Researcher: The target is the phosphatase NudJ from an unclassified Actinomycetota bacterium: MDGVDDARADLVPHGGDAAASAPPSGHTPTIRVAGLLIHEETILMVEQGRGEERYWLLPGGGVLFGETLADALKRELQEELGLRVGVQQLVGIVESISPDPDYAKHVVHLIFAISAPVEALPEPRDEKVLAARFLTELELRSADVRPPVAEFLAACTREMPSAPHYLGRRW

The starting design is a 63-residue minibinder: MRRYYVPFQSPSGKPVTLTLEFPEDSDGELSEEEERAILEEFRKYGAPDAEEMLEIIKEELRR

Predicted complex (target, then binder):
Amino acid sequence: MDGVDDARADLVPHGGDAAASAPPSGHTPTIRVAGLLIHEETILMVEQGRGEERYWLLPGGGVLFGETLADALKRELQEELGLRVGVQQLVGIVESISPDPDYAKHVVHLIFAISAPVEALPEPRDEKVLAARFLTELELRSADVRPPVAEFLAACTREMPSAPHYLGRRW
Amino acid sequence: MRRYYVPFQSPSGKPVTLTLEFPEDSDGELSEEEERAILEEFRKYGAPDAEEMLEIIKEELRR
């Protein structure tokens, strides 16, 4: 029984007509910006964990109310890695929508090419970031990359797409 | 030597990395000639944000 749909439908009547439905309760999609920094056919990735789970993702984070996408990305890279970046073109869009009813997650990921002067390997500055490394194509393909777009990222090490790619839902 | 790697995308979409080296005691105060030479290197490879990258490097050198 899906009581959520019934409750939402009951909660949003409209004036002269009863066709309105309630918005979904509890959760809304979020927007995450991510930076794609390619150096010598490797990509800057960060490692994060949840419990004993470990995984790799592009550095970045959630967009706050009132921020542009570029400003959010600059802020997150400075916060996570102390890295000052230039934000270039949008290269990819991917949707992470959890199929697990016990783990609600709905994130639209926006992947931007970035540039940054890098003197040494960036060190994590945020406790959630366990490591920062430049990963090769082989390492990307064998790692737990989230969202699972390792093939797209590997292709970018050789040539960025000329227009942003909509990669669809990836979980 | 202080060495900066600056990866970016060329206009053709190919990744490029420039390597810039500075004396250990550089304070980011570059002559006009030095700045011009650096910008020319970025532009030679089609960097879209050459001036922004140079300014970031100058700020990093001051640290």

How does it sit?

Modeller: Its first strand runs past the target's L37 to H39 and P117 to E119, with binder Y5 pairing backbones with target V118. Its second strand reaches target I38, R158 and M160. Its second helix covers target P117 and forms salt bridges with K74 and R84. All structures and outcomes here are computed, not measured.

Researcher: In what direction, if any, would F to M at position 8 move binding?

Modeller: Downward, by prediction. F8, on the first strand, only grazes target Q88 and S115, yet with methionine the binder cannot be placed reliably. The contacts don't explain this; perhaps the ring supports the binder's fold.

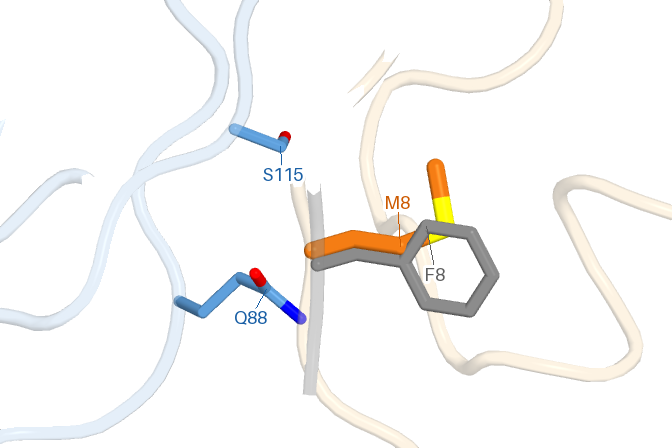
F to M at position 8 by target Q88 and S115, with the old side chain gray, the new orange and target residues blue. Here and below, any dashes link polar atoms that lie close in one sampled model; some don't hold up in repeat predictions, and the text doesn't count them.

Researcher: What happens to affinity with D to S at position 49, E to Q at 59 and E to P at 60?

Modeller: Predicted affinity falls sharply, with no dependable pose. Loop residue D49 hydrogen-bonds to target S115, and both glutamates pair with target R84. Losing those charges while putting proline into a helix may be too much.

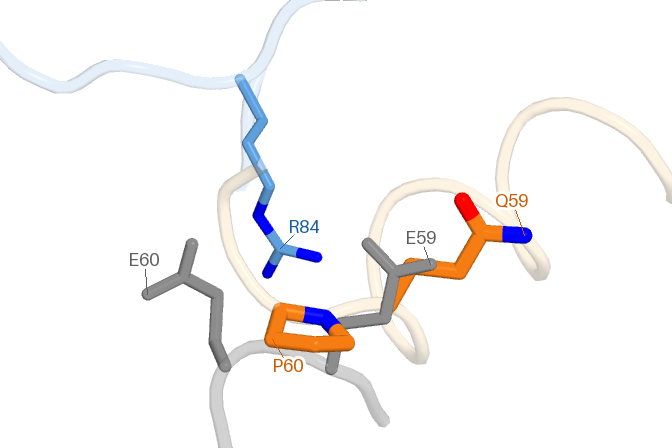
E to Q at position 59 and E to P at 60, by target R84.

Researcher: Evaluate P to Q at position 15: better binder, worse or equivalent?

Modeller: Equivalent, as modelled, so proline stays. On the second strand, it rests against target I38 and R158. Glutamine keeps only I38, and its amide finds no partner.

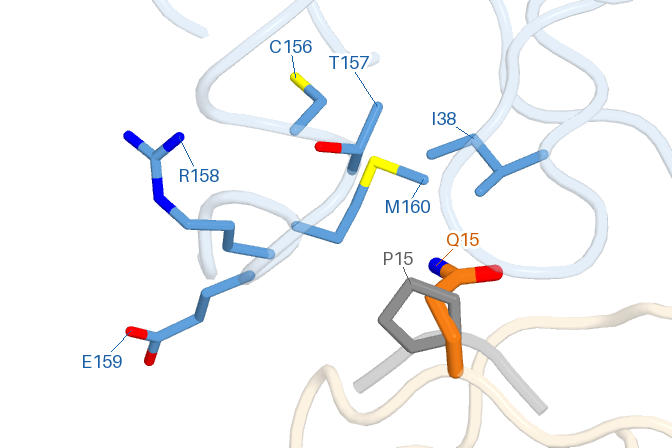
P to Q at position 15, by target I38 and R158.

Researcher: Which way does P to N at position 15 shift affinity?

Modeller: Upward, in the prediction, making this the best design so far. Asparagine also gives up R158 and keeps I38, but hydrogen-bonds to the backbone of target C156 and T157. One carbon shorter than glutamine, it seems to put its amide where that helix end can use it.

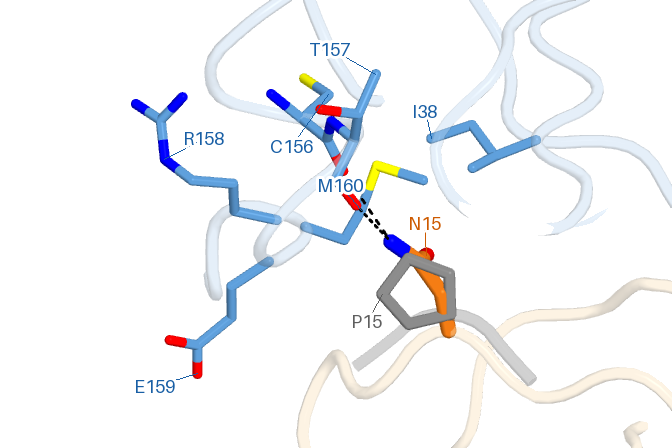
P to N at position 15, by target I38, C156 and T157.

Researcher: With N15 in place, where would R to F at position 2, Y to H at 4 and E to Q at 60 move binding?

Modeller: Downward, by prediction. Position 2 loses its faint touch on target E119. H4 hydrogen-bonds to E119 but misses target P117, which tyrosine covers. Q60 trades the R84 salt bridge for a bond to P117's backbone, and binder E52 loses target K74. The new hydrogen bonds apparently fail to compensate.

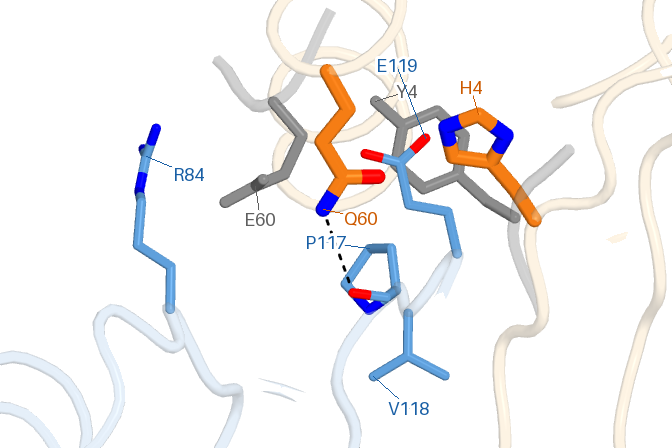
Y to H at position 4 and E to Q at 60, by target R84, P117 and E119.

Researcher: What happens to affinity with E to M at position 60 alone?

Modeller: Predicted affinity rises, and this becomes the best design so far. Methionine gives up the salt bridge with target R84 to lie against P117, which binder M53 also regains. Covering that nonpolar ring seems worth more than the ion pair, especially as binder E59 still engages R84.

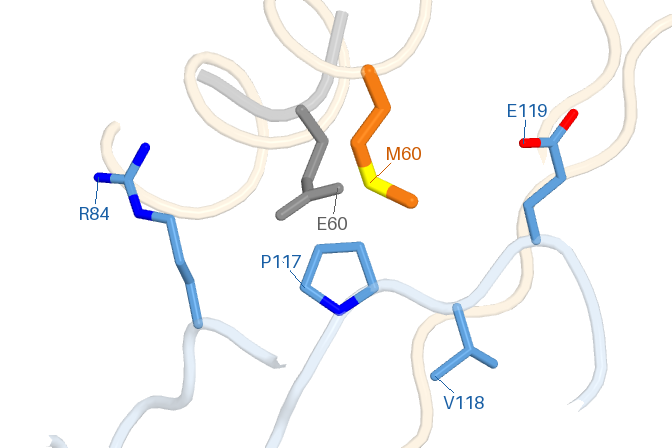
E to M at position 60, by target R84 and P117.

Researcher: Keeping M60, is P to Q at position 7 better, worse or equivalent?

Modeller: Much worse, as modelled. P7, on the first strand, nestles against target L37 and H39. Glutamine shifts from L37 to I38, and binder T17 loses its hold on H39. A polar amide probably suits this largely hydrophobic spot poorly.

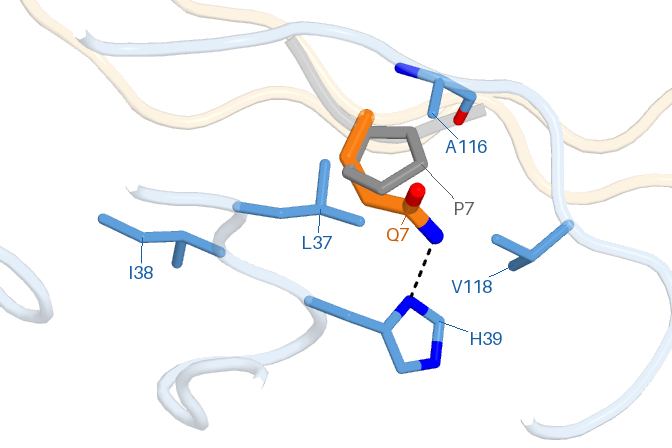
P to Q at position 7, by target L37, I38 and H39.

Researcher: Predict the shift from P to D at position 48, I to T at 56 and E to K at 59.

Modeller: Steeply downward; predicted affinity drops and no reliable pose emerges. Loop residue P48 leans on target Q88, I56 on R84 and P117, and E59 pairs with R84. Lysine could repel that arginine and threonine offers less nonpolar surface, but their effects can't be separated.

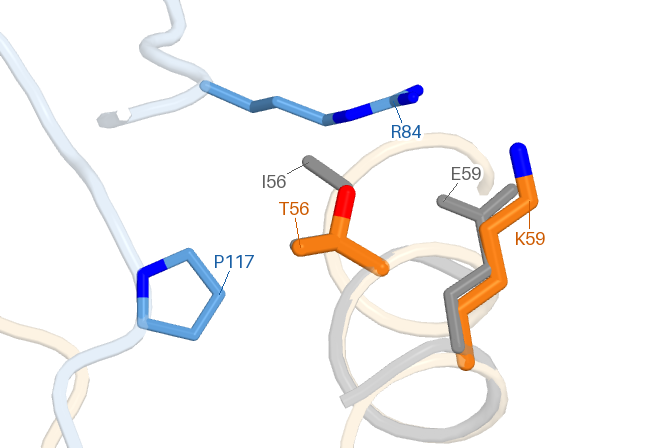
I to T at position 56 and E to K at 59, by target R84 and P117.

Researcher: How would N to S at position 15, P to K at 48 and I to V at 56 move binding?

Modeller: Downward, the prediction says. Serine keeps target I38 but lacks the bonds to C156 and T157, and K48 lets go of target Q88. V56 retains isoleucine's partners, so the other replacements are likelier causes.

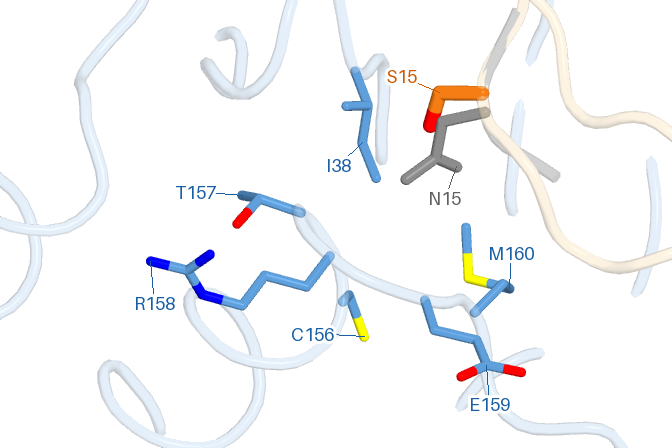
N to S at position 15, by target I38, C156 and T157.

Researcher: What happens with Q to I at position 9, F to L at 42 and M to Y at 60?

Modeller: Predicted affinity holds steady, so none is kept. Like glutamine, I9 touches target Q88 and M160 and bonds to Q88 through its backbone. Position 42, in the first helix, has no lasting target contact either way. Y60 covers P117 as methionine does. These preserved contacts fit the outcome, although binder T17 loses target H39.

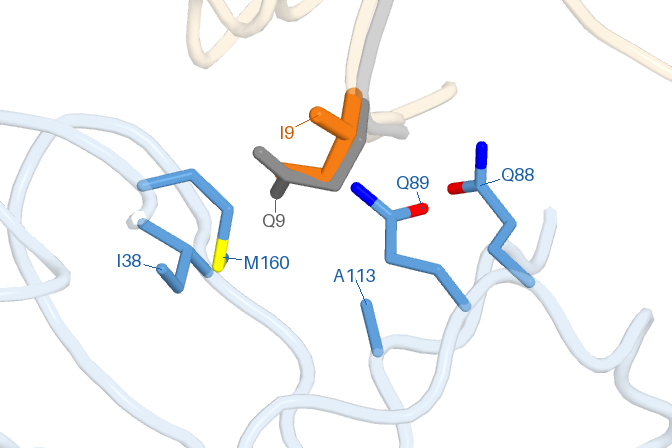
Q to I at position 9, by target Q88 and M160.

Researcher: Evaluate V to M at position 6, T to L at 17 and P to T at 48.

Modeller: A much worse binder, as modelled. M6 adds target A116 to valine's P117 contact. L17, on the second strand, touches target H39 and E40 but cannot make threonine's hydrogen bond to H39. T48 only brushes V87 and Q88, and binder P7 loses H39. A loosened grip around that histidine may contribute.

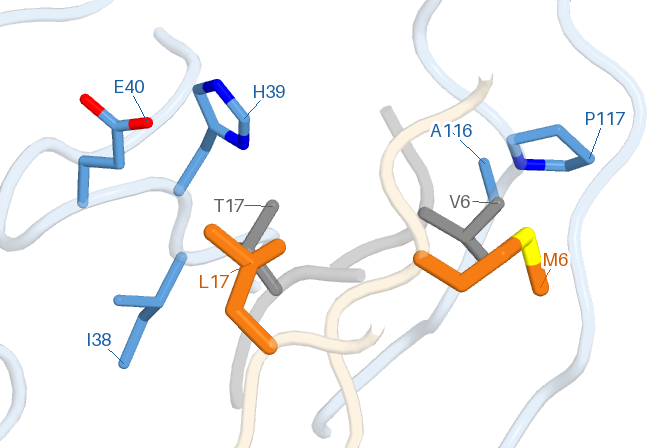
V to M at position 6 and T to L at 17, by target H39, E40, A116 and P117.

Researcher: Which way does Y to V at position 5 shift affinity?

Modeller: Neither way, by prediction, so tyrosine stays. Valine loses the side-chain contact with target V118 but keeps H39 and the backbone pairing with V118. That pairing seems to matter more than the ring.

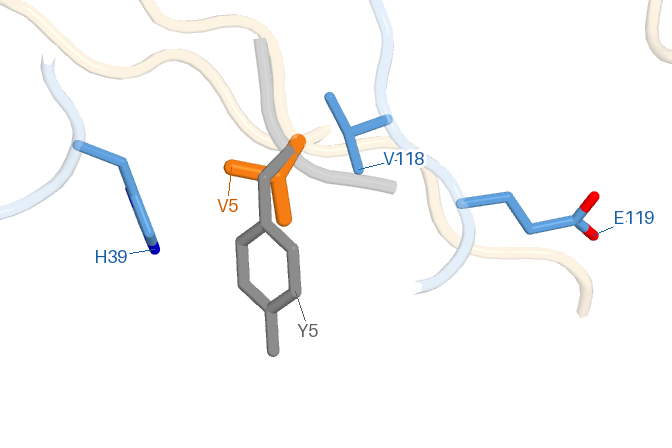
Y to V at position 5, by target H39 and V118.

Researcher: Where would Q to P at position 9 with N to S at 15 move binding?

Modeller: Upward, by prediction, giving the best design so far. P9 loses the backbone bond to target Q88 and the M160 contact, settling against Q88 and A113. S15 bonds to the backbone of target I38 instead of C156 and T157. Binder P7 now pairs backbones with target A116, and D49 bonds to Q88 and S115. Proline may shape the strand favorably, though neither replacement is isolated.

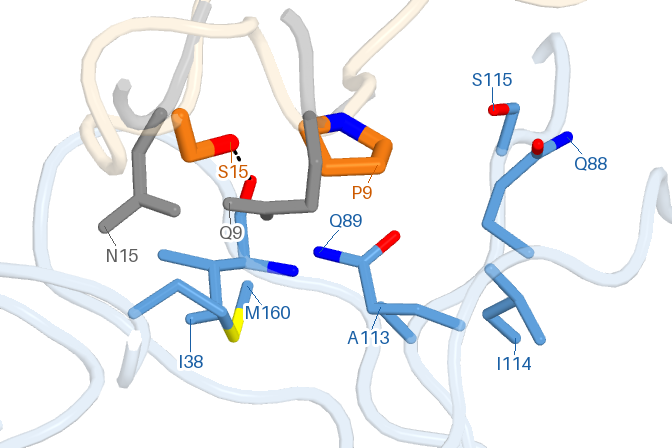
Q to P at position 9 and N to S at 15, by target I38, Q88 and A113.

Researcher: Carrying P9 and S15 forward, what happens with R to I at position 2 and M to F at 60?

Modeller: Predicted affinity falls sharply. I2 cannot make the salt bridge R2 has here with target E119. F60 still covers P117, but binder P7's pairing with A116 and P9's contact with A113 disappear. The lost charge or the rigid ring might unsettle the strand.

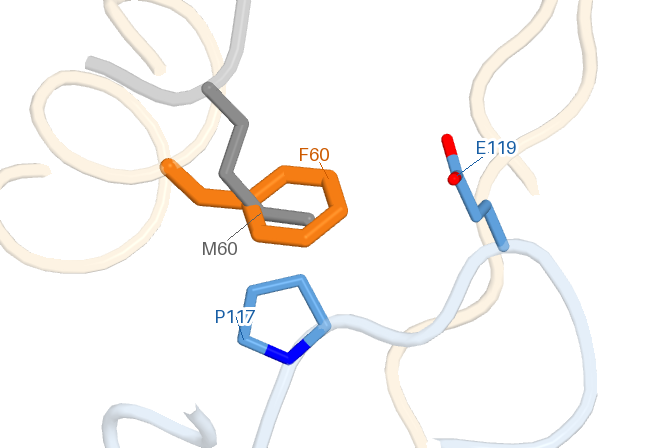
M to F at position 60, by target P117 and E119.

Researcher: Evaluate V to I at position 6, P to Q at 9 and D to K at 49.

Modeller: A much worse binder in the prediction, with no trustworthy placement. V6 rests on target P117, P9 on Q88 and A113, and D49 bonds to Q88 and S115. Earlier designs accommodate Q9, so extra bulk at 6 or charge reversal at 49 may be involved.

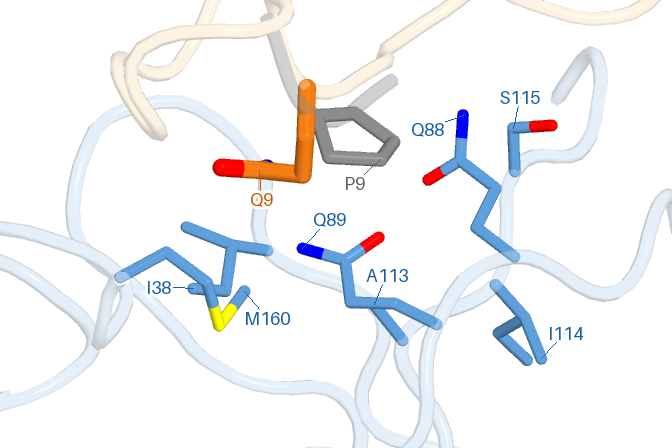
P to Q at position 9, by target Q88 and A113.

Researcher: Predict the shift from P to L at position 7, S to N at 10 and S to N at 15.

Modeller: Upward; predicted affinity rises, and this is the best design so far. L7 keeps proline's contacts with target L37, H39 and A116 and extends to V118 and F134, plausibly filling a hydrophobic hollow. N15 trades serine's bond to I38 for those to C156 and T157. Position 10 has no stable target contact before or after. Binder M60 also gains V118. No single replacement can take the credit.

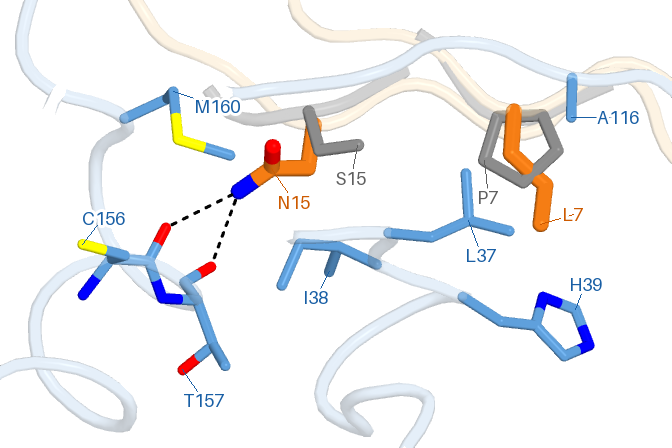
P to L at position 7 and S to N at 15, by target L37, H39, C156 and T157.

Researcher: From there, how would N to L at position 15, I to R at 56 and I to V at 57 move binding?

Modeller: Far downward, by prediction, leaving the pose uncertain. Leucine cannot make N15's side-chain hydrogen bonds. Both isoleucines cover target P117; arginine would put positive charge beside target R84, and valine has less reach. Any of these could contribute.

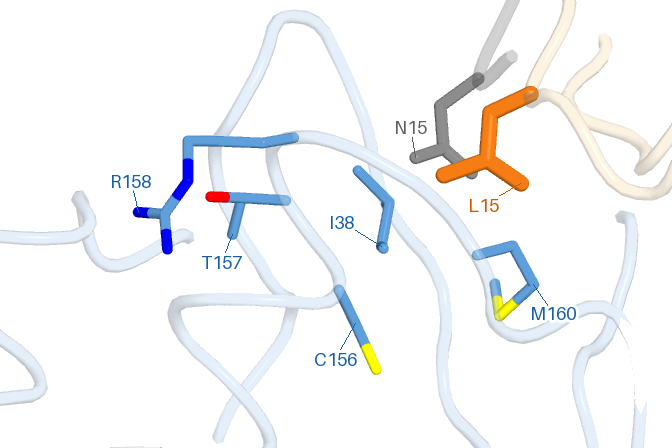
N to L at position 15, by target I38, C156 and T157.

Researcher: What happens with S to E at position 12 and S to F at 26?

Modeller: Predicted affinity holds steady, so neither is kept. Both lie in loops. Position 12 only skims target E159 either way, and 26 makes no lasting target contact, which probably explains the indifference.

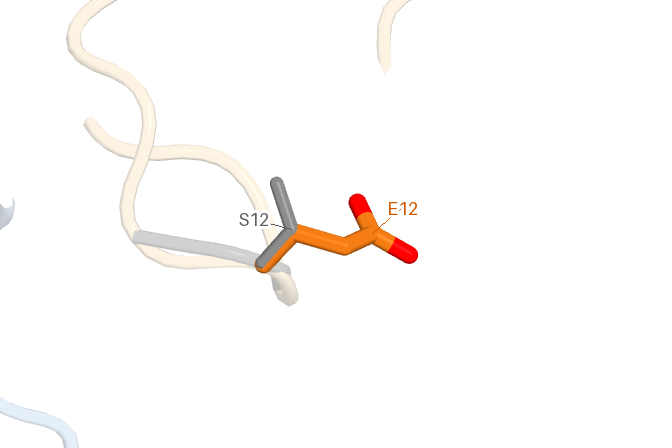
S to E at position 12, with no target residue near enough to draw.

Researcher: Which design is best overall?

Modeller: The one carrying L7, P9, N10, N15 and M60, predicted to bind far better than the start, with a confidently modelled interface: MRRYYVLFPNPSGKNVTLTLEFPEDSDGELSEEEERAILEEFRKYGAPDAEEMLEIIKEMLRR

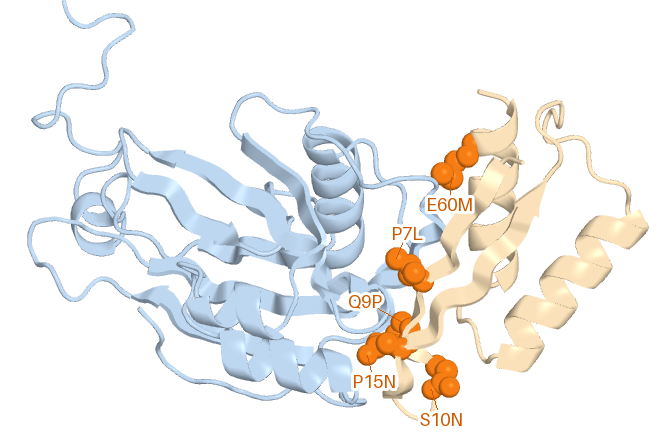
The final complex, target pale blue and binder pale orange, with side chains that differ from the start as orange spheres.

Researcher: What does this target want from a binder?

Modeller: The predictions favor a strand pairing backbones with target V118 and A116 through positions 5 and 7. They favor leucine at 7, reaching L37 and F134, phenylalanine at 8, and proline at 9 against Q88. Position 15 suits a short polar side chain, especially asparagine bonding to C156 and T157, while T17 bonds to H39 and P48 leans on Q88. On the helix, they favor nonpolar I56, I57 and M60 over target P117, with acidic E52 and E59 facing K74 and R84.

They disfavor glutamine at 7 and methionine at 8. On evidence from combined replacements only, they also argue against positive charge facing R84, proline at 60, and giving up R2, T17, P48 or D49.